An antibody Fv against the RNA polymerase subunit Rpo4

The target is DNA-directed RNA polymerase subunit Rpo4 from a Candidatus Woesearchaeota archaeon, possibly just one domain of it: MKPKIISEEPMTLVEVKEYLKRLKEKNIELGFRAAKTEEYLNQVPVLDKKTAIELKEKLESLKITRLKPAMIVKIVDLVPKTLDDLKAVLQGFQSSVSTEDMKKILSVINDVVKE

The starting binder is an Fv with heavy and light variable domains: VH: QVQLVQSGAEVKKPGSSVKVSCKASGGSSGIYTYGWVRQAPGQGLEWVGSVDDLLGTANYARKFQGRVTITADKSSNIAYMELTSLRFEDTAVYYCARQALSIDLDGLFRIVFTEVVWGQGTTVTVSS VL: QSALTQPPSASGSPGQSVTISCTGTYNDIGGYNSISWYQQHAGKVPKLMIFEVSKRASGVPDRFSGSKSGNTASLTVSGLQAEDEADYYCSSLRILPFKAVFGGGTKLTVL

Structure prediction before any mutation:
């Protein structure tokens, strides 16, 4: 029986990885799709949990109206370090972020993720 | 059908601490977030903080930062809220709440949650 | 820290419609849809009425409806009945990490 869903949010890859880890820690069997997702995530570099949480929170605190939740998730997953990389990450979204705001975003990324 | 049962009423002196428990009846085969909300007499609802089973992080409202600790015991299905340095204005009914977290892997990855289940409330009275 | 702003009171006569507003920030209201409304009768625990802006919780009559425009969420109670007299709270909720904020509440009086 599928539970009544009352809200949803996009997830970072770190958050997906943590969810699957927690299921396994509780001896909850992964379904086929979840097991395939885990296999994929074990091969993909992601930020450590603490850094990913900090980056997400600091990006949200900028209060940039045009920076939507799904865009923040993409930034945490891909960690663009230059203006050109950030532009590429954000290009697929309908919301356009000003160059001034992109510089604020980059400042946060480079402050939180030193390498 | 899950029920949250909280510990009984407490009367405390100013400067002391209180630790309220919240036990989920039934199974715990899932990933959960436990939150705490309070209501002082004649006042509105106020979020105190939460802890989630997924990230292992606790988040507290700024008003309570430094005085509150919220934890969950994974093995016993019990969540706790400890509030220290009690003041007269901490007199309130304290509610725990729990929600299950699940993941949607079709297409974009999304976290989803179900309707929040509330405990019956625990009255904490701070008086000298 | 952001709080949600509600009028302290609202009133209407039986059969009328009343709308209660809830104004917050982009991060609380405008950019997210985890917005709920709770009803609380005197001496009772809060009851979830509306979730995800406009969806009615199980057992909630059709005369309760919710909406959002910009940074303001609204609860509309139509066909007002005596039992609708209660306090109403809006809330905004984040899932990861879990964070919540509540409005100050609106006392709805049925005249």
């Amino acid at each position: 029986m599928k539970p009544k869903i009352i809200s949803e949010e996009p997830m970072t890859l770190v958050e997906v990885k943590e969810y699957l880890k927690r299921l396994k820690e509780k001896n909850i069997e992964l379904g086929f799709r979840a097991a395939k997702t885990e296999e994929y995530l074990n091969q993909v570099p992601v930020l450590d949990k603490k850094t990913a949480i900090e980056l997400k929170e600091k990006l949200e605190s900028l209060k940039i109206t045009r920076l939507k939740p799904a865009m923040i998730v993409k930034i945490v997953d891909l960690v663009p370090k230059t203006l050109d990389d950030l532009k590429a990450v954000l290009q697929g979204f309908q919301s356009s972020v000003s160059t001034e705001d992109m510089k604020k975003i980059l400042s946060v990324i480079n402050d939180v993720v030193k390498e | 059908q899950v029920q949250l049962v909280q510990s009984g009423a407490e009367v405390k002196k100013p400067g002391s601490s209180v630790k309220v428990s919240c036990k989920a009846s039934g199974g715990s085969s899932g990933i959960y977030t436990y939150g705490w909300v309070r209501q002082a007499p004649g006042q509105g609802l106020e979020w105190v903080g939460s802890v989630d089973d997924l990230l292992g992080t606790a988040n507290y409202a700024r008003k309570f930062q430094g005085r509150v600790t919220i934890t969950a015991d994974k093995s016993s299905n019990i969540a706790y809220m400890e509030l220290t340095s009690l003041r007269f204005e901490d007199t309130a009914v304290y509610y725990c709440a729990r929600q299950a977290l699940s993941i949607d892997l079709d297409g974009l990855f999304r976290i989803v949650f179900t309707e929040v289940v509330w405990g019956q409330g625990t009255t904490v009275t701070v008086s000298s | 820290q952001s709080a949600l702003t509600q009028p302290p009171s609202a009133s209407g006569s039986p059969g009328q419609s009343v709308t209660i507003s809830c104004t917050g920030t982009y991060n609380d209201i405008g950019g997210y849809n985890s917005i709920s409304w709770y009803q609380q009768h005197a001496g009772k625990v809060p009851k979830l009425m509306i979730f995800e802006v406009s969806k009615r919780a199980s057992g909630v009559p059709d005369r309760f409806s919710g909406s959002k425009s910009g940074n303001t969420a609204s609860l509309t109670v139509s066909g007002l009945q005596a039992e609708d007299e209660a306090d109403y709270y809006c809330s905004s909720l984040r899932i990861l990490p879990f964070k919540a904020v509540f409005g100050g509440g609106t006392k709805l009086t049925v005249l």

Numbering is sequential along each chain, with no antibody scheme. Binder residues are always labelled heavy or light, and unlabelled residues are the target's. All structures and outcomes here come from computation, not experiment.

Heavy CDR-H3 hydrogen-bonds to the backbone of the target's strand and its continuation, from Ile6 to Met11, and reaches the helical residues Val16, Tyr19 and Arg33. CDR-H1 and CDR-H2 lie around Arg22 and Lys26, while the light chain meets the strand and the region from Lys56 to Pro69. Each step modifies the best design so far, called the reference, and is compared with it.

We begin with heavy I31L, heavy F109Y and light I95V, and predicted binding stays level. Heavy Leu31 adds Lys26 to its helix contacts, heavy Tyr109 packs on Leu13, Val16 and Thr37 as phenylalanine does, and the shorter light Val95 loses Ser7 and Glu8. Small gains and losses may cancel, and the reference stands.

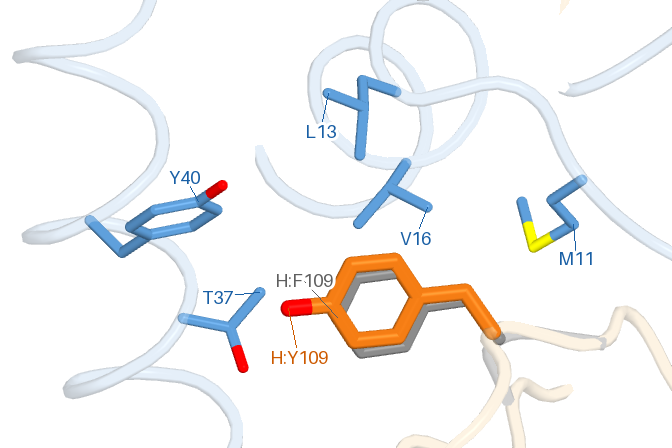
Heavy F109Y near Met11, Leu13, Val16 and Thr37, with the old side chain gray, the new one orange and target residues blue. Here and below, any dashes link polar atoms that lie close in one sampled model; the description keeps to bonds found in a majority of the models.

The binder is next altered by heavy I103F and heavy F109H, and its modelled grip is greatly loosened. The original side chains share a hydrophobic patch around Val16. Extra bulk at one position or polarity at the other could disturb it, but the variant has no reliable pose to show which. Both changes are dropped.

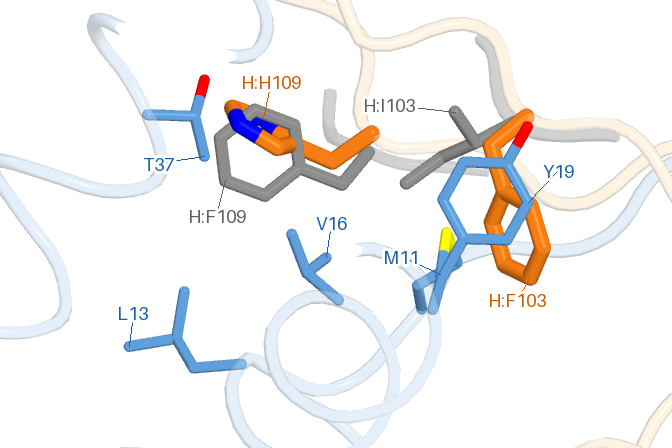
Heavy I103F and heavy F109H near Met11, Leu13, Val16, Tyr19 and Thr37.

For the variant with heavy S102Y, I111N and E115R, the interface is predicted to bind far worse. In the reference, heavy Ser102 grazes Tyr19, heavy Ile111 packs on Glu9 and Met11, and heavy Glu115 rests on Ile6. The variant cannot be placed with confidence, so the cause is unresolved and it is set aside.

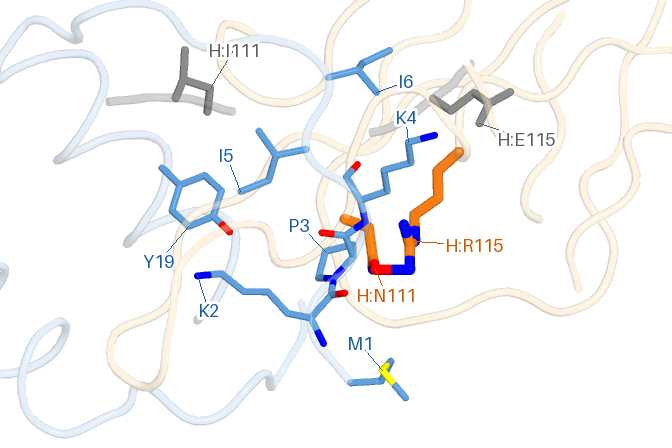
Heavy I111N and E115R, laid onto the earlier design's pose, near Met1 to Ile6 and Tyr19.

Given heavy V112R, predicted binding rises. Arginine keeps valine's packing on Ile5 and Glu8 and adds a salt bridge to Glu8. Its long stem can do the nonpolar work while its tip pairs with the acid, which probably explains the gain. Heavy Ile31 also reaches Lys26, and this design becomes the reference.

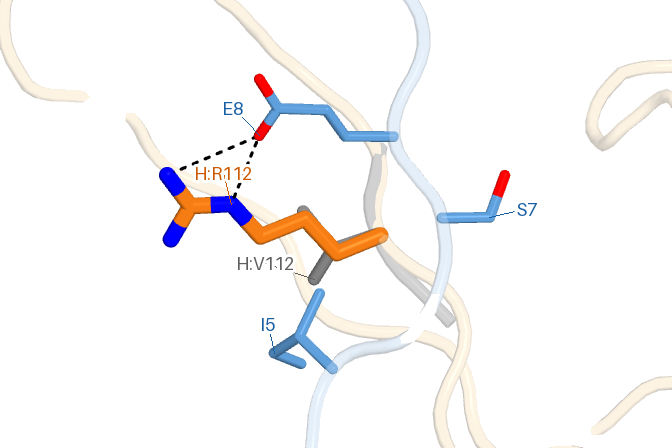
Heavy V112R beside Ile5, Ser7 and Glu8.

With heavy L55Q and heavy I111T, the computed grip is much loosened. Heavy Gln55 keeps a backbone hydrogen bond to Lys49 but no longer packs on Ile53. Heavy Thr111 stays paired with Glu9 but loses Tyr19, which isoleucine touches in this reference. Both trade hydrophobic contact for polarity, so either may be responsible, and neither is kept.

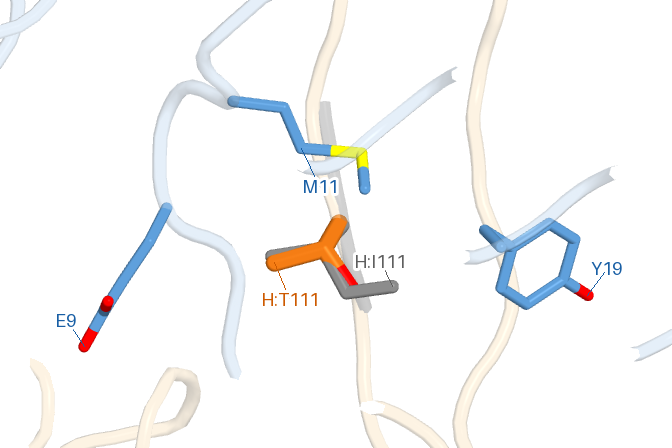
Heavy I111T beside Glu9, Met11 and Tyr19.

The heavy E115Y variant is expected to bind worse. In the reference, glutamate packs on Ile6 and its backbone bonds to that of Lys4, whereas tyrosine only brushes these residues. The ring seems to fit poorly at this end of the strand, and the glutamate stays.

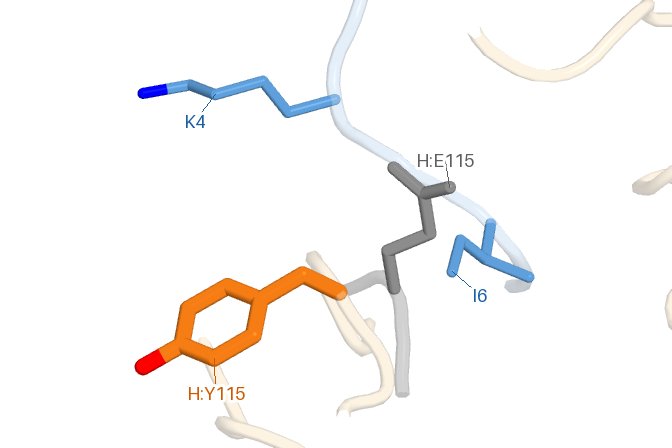
Heavy E115Y near Lys4 and Ile6.

Predicted binding goes up with heavy F113V and light R94K. Heavy Val113 gives up packing on Ser7 but keeps the backbone bonds to Ile6 and Ser7, and valine generally suits a strand. Light Lys94 retains arginine's salt bridges to Glu9 and Glu60 and now packs on Glu60 too. Nearby, heavy Val116 takes over the Ile6 contact from heavy Glu115, which also loses its bond to Lys4. The credit cannot be divided, and both changes enter the reference.

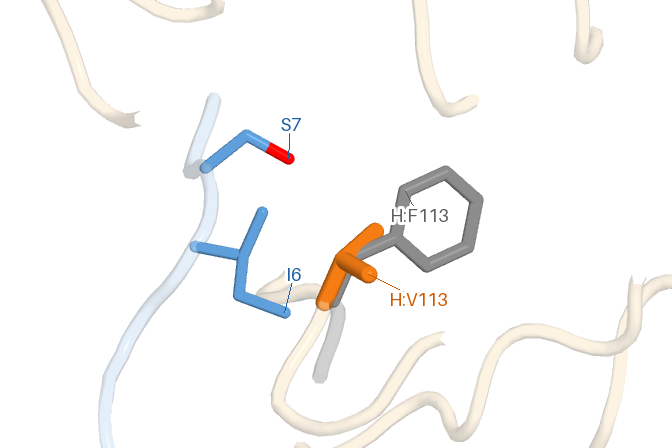
Heavy F113V against Ile6 and Ser7.

The next step brings heavy L55Y, L101P and R110N, and the modelled grip weakens sharply. Heavy Tyr55 keeps leucine's contacts and adds a hydrogen bond to Glu15, while heavy Pro101 preserves a backbone bond to Tyr19. Heavy Asn110 still packs on Glu8 and Glu9 but loses arginine's salt bridge to Glu8. The missing charge or proline's stiffness could be the cause, and all three are discarded.

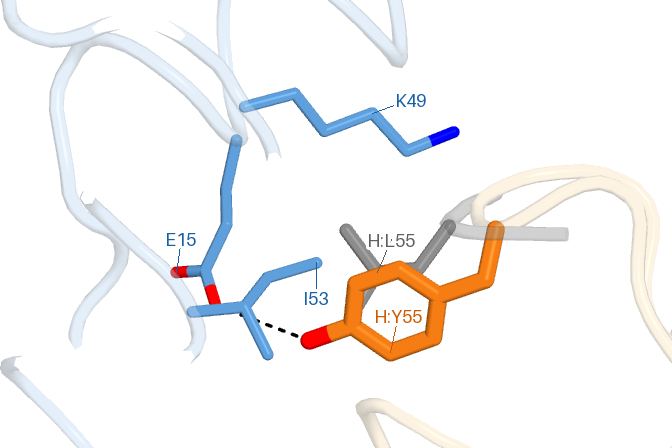
Heavy L55Y near Glu15, Lys49 and Ile53.

With heavy V116I, light G31L and light F51M, the interface is predicted to bind better. Heavy Ile116 stays on Ile6, and light Met51 holds Ile6 while giving up Lys4 and Ile5. Light Leu31 packs on Glu60 and Pro69, where glycine hardly reached Pro69, and neighbouring light Tyr32 gains a hydrogen bond to Glu60. Filling that space plausibly helps, though no change is tested alone. All three join the reference, even though light Lys94 loses its bridge to Glu9.

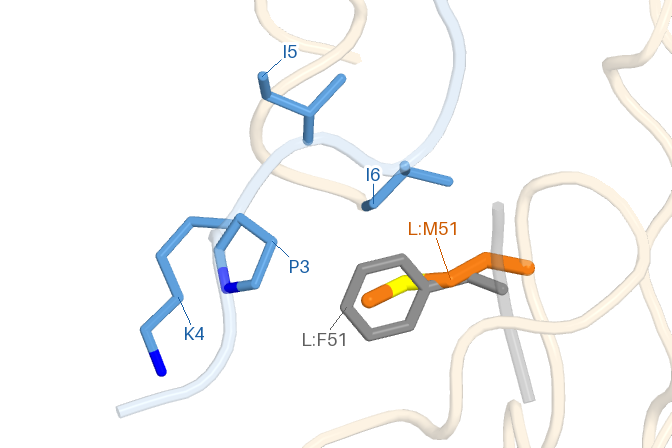
Light F51M near Pro3, Lys4, Ile5 and Ile6.

Given heavy I111L, predicted binding drops. Leucine keeps the backbone bond to Glu9 and touches Met11 and Tyr19, but stops packing on Glu9. Since the two residues are isomers, shape probably matters: isoleucine branches nearer the backbone and spans all three partners. It remains in the reference.

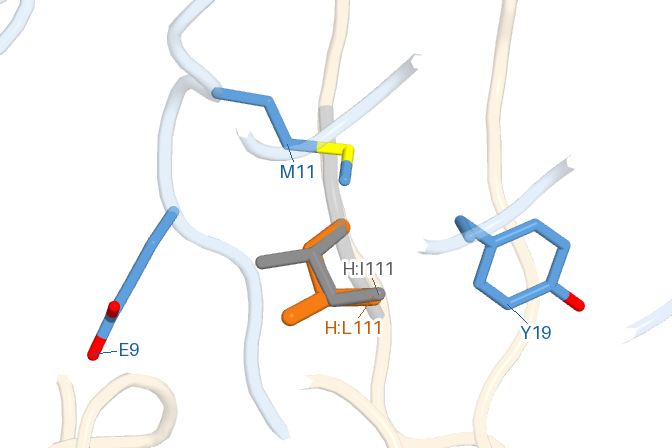
Heavy I111L among Glu9, Met11 and Tyr19.

The binder now takes heavy I31V and light S34T, and its computed grip is about what it was. Heavy Val31 retains Tyr19 and Arg22 but loses Leu23 and Lys26. Light Thr34 packs on Ser7 where serine makes a hydrogen bond. These contacts appear to allow some variation, and the reference is unchanged.

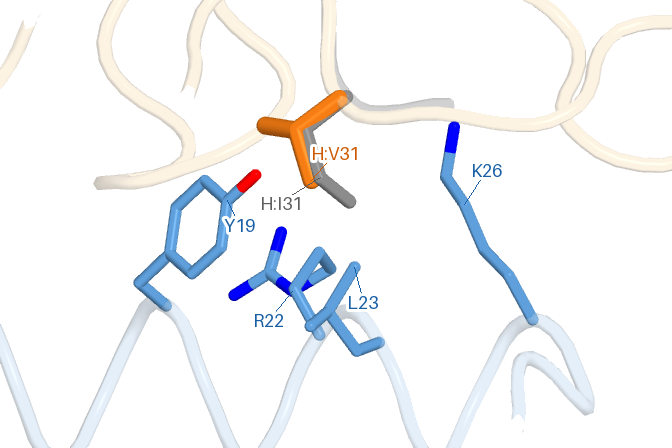
Heavy I31V near Tyr19, Arg22, Leu23 and Lys26.

For heavy I111N alone, the interface is predicted to bind far worse. The backbone bond to Glu9 survives, but asparagine packs only on Met11, losing Glu9 and Tyr19. A polar amide seems a poor cover for this largely nonpolar spot, which may also account for the earlier result with the same change. It is not adopted.

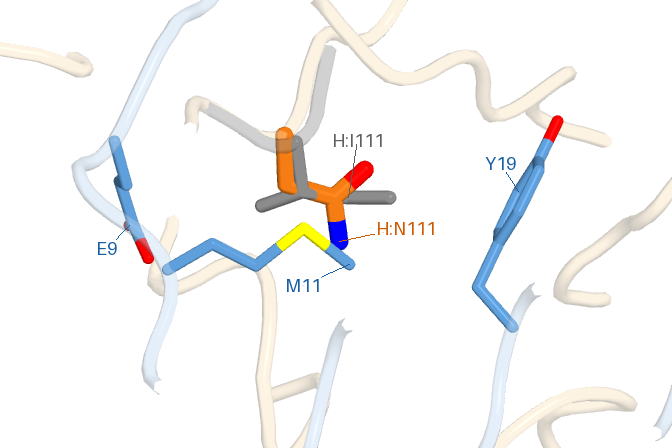
Heavy I111N among Glu9, Met11 and Tyr19.

Predicted binding holds steady with light I95L. Leucine reproduces the packing on Ser7, Glu8 and Glu9 and the backbone bond to Glu9. The same isomer swap thus costs at heavy 111 but not here, presumably because here every contact survives. The reference keeps isoleucine.

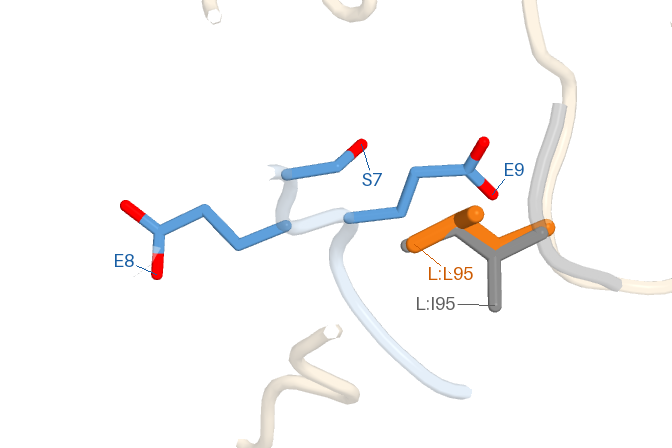
Light I95L along Ser7, Glu8 and Glu9.

After light N27F, Y32M and P97L, the modelled grip is loosened. Light Phe27 packs on Glu60, Ser61 and Lys63, which asparagine only skims, while light Leu97 loses proline's faint contacts. Light Met32 gives up tyrosine's packing on Glu9, Glu60 and Pro69 and its hydrogen bond to Glu60. That loss is a likely cause, though heavy-chain contacts shift as well. The set is left behind.

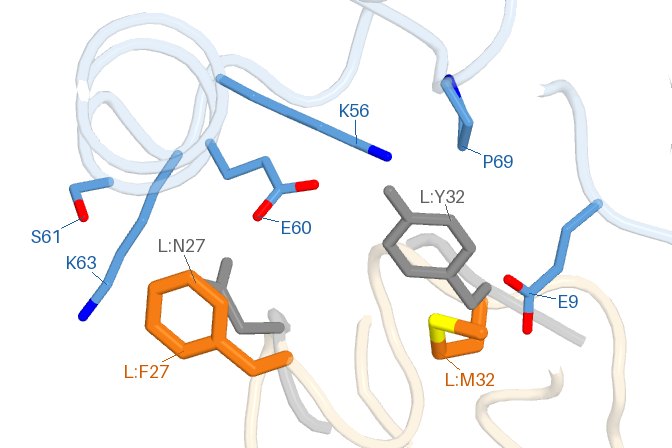
Light N27F and Y32M near Glu9, Glu60, Ser61, Lys63 and Pro69.

The variant with heavy S29K, I31V and L54Y is expected to bind about the same. Heavy Lys29 finds no steady partner where serine grazes Ile28, and heavy Val31 keeps only Tyr19 and Leu23. Heavy Tyr54 holds Tyr19 but loses Glu18 and a backbone bond to Arg22. The contacts do not explain why these losses cost so little, and the reference stands.

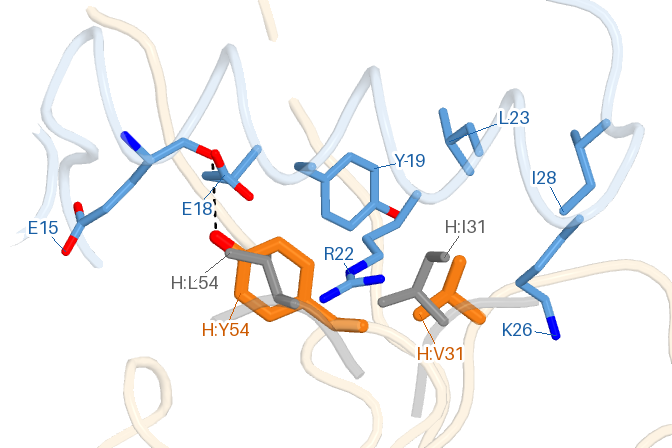
Heavy I31V and L54Y near Glu18, Tyr19, Arg22, Leu23 and Lys26.

Given heavy I103L, predicted binding stays level. Leucine adds Val16 and Leu20 to isoleucine's contacts with Met11 and Tyr19. Either aliphatic shape seems adequate for this patch, so touching more residues need not mean a better design. The change is not carried forward.

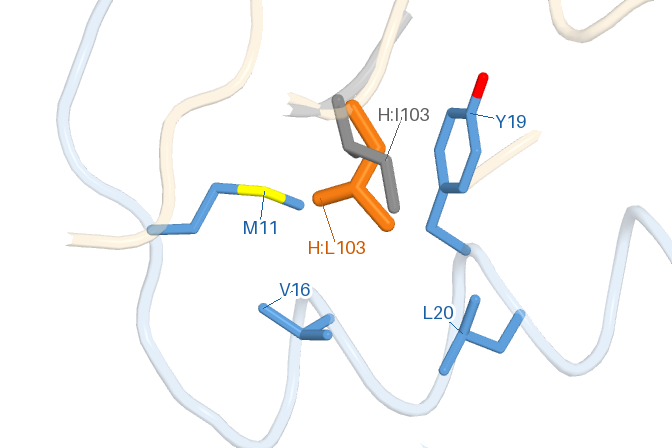
Heavy I103L near Met11, Val16, Tyr19 and Leu20.

Heavy D52N leaves the computed grip much as it was. Neither side chain has a steady target contact, so removing the charge probably matters little, although neighbouring contacts rearrange. The reference is retained.

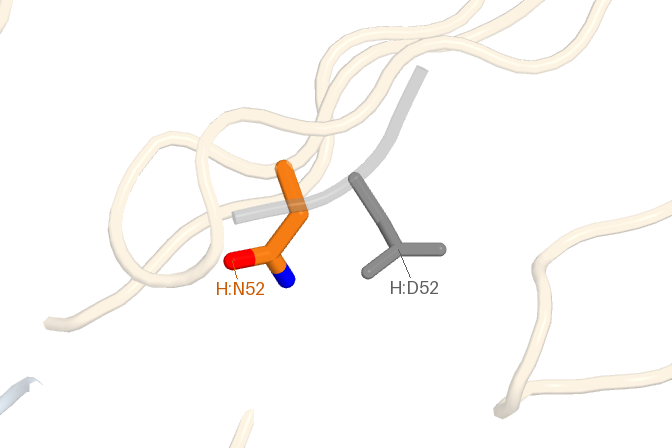
Heavy D52N, with no target residue close enough to be drawn.

The best design overall carries heavy V112R, F113V and V116I with light G31L, F51M and R94K. It is predicted to bind far better than the start, with a confidently modelled interface: VH: QVQLVQSGAEVKKPGSSVKVSCKASGGSSGIYTYGWVRQAPGQGLEWVGSVDDLLGTANYARKFQGRVTITADKSSNIAYMELTSLRFEDTAVYYCARQALSIDLDGLFRIRVTEIVWGQGTTVTVSS VL: QSALTQPPSASGSPGQSVTISCTGTYNDIGLYNSISWYQQHAGKVPKLMIMEVSKRASGVPDRFSGSKSGNTASLTVSGLQAEDEADYYCSSLKILPFKAVFGGGTKLTVL

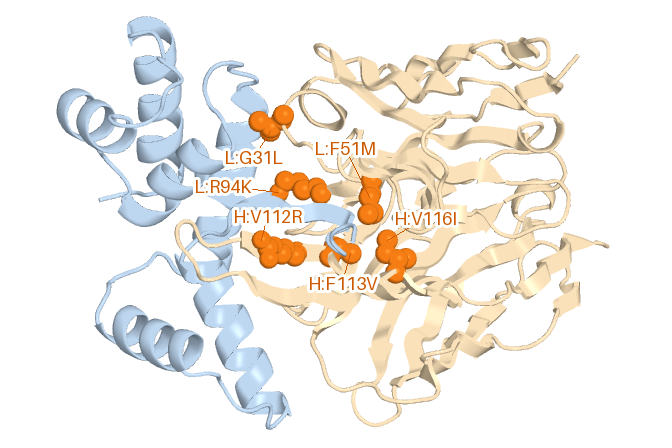
The whole final complex, with the target pale blue, the binder pale orange and the side chains that differ from the start as orange spheres.

For this target, the predictions favor a CDR-H3 that pairs backbone to backbone with Ile6, Ser7, Glu9 and Met11 through heavy 113, 111 and 109. Heavy 111 is the clearest side-chain preference, with isoleucine spanning Glu9, Met11 and Tyr19. Heavy 112 favors arginine to pair with Glu8. The hydrophobic patch around Val16 suits isoleucine or leucine at heavy 103, and phenylalanine or apparently tyrosine at heavy 109.

Evidence from combined changes is less certain. It favors nonpolar side chains around Ile6 at heavy 113, heavy 116 and light 51, and, around Glu60, leucine at light 31, tyrosine at light 32 and lysine at light 94. Heavy 31 and light 95 appear to accept several aliphatic residues.

The predictions argue against polar residues or even leucine at heavy 111, and against tyrosine at heavy 115. They also suggest caution in putting polar residues at heavy 55 or 109, or removing the charge at heavy 110, although those changes are only seen alongside others.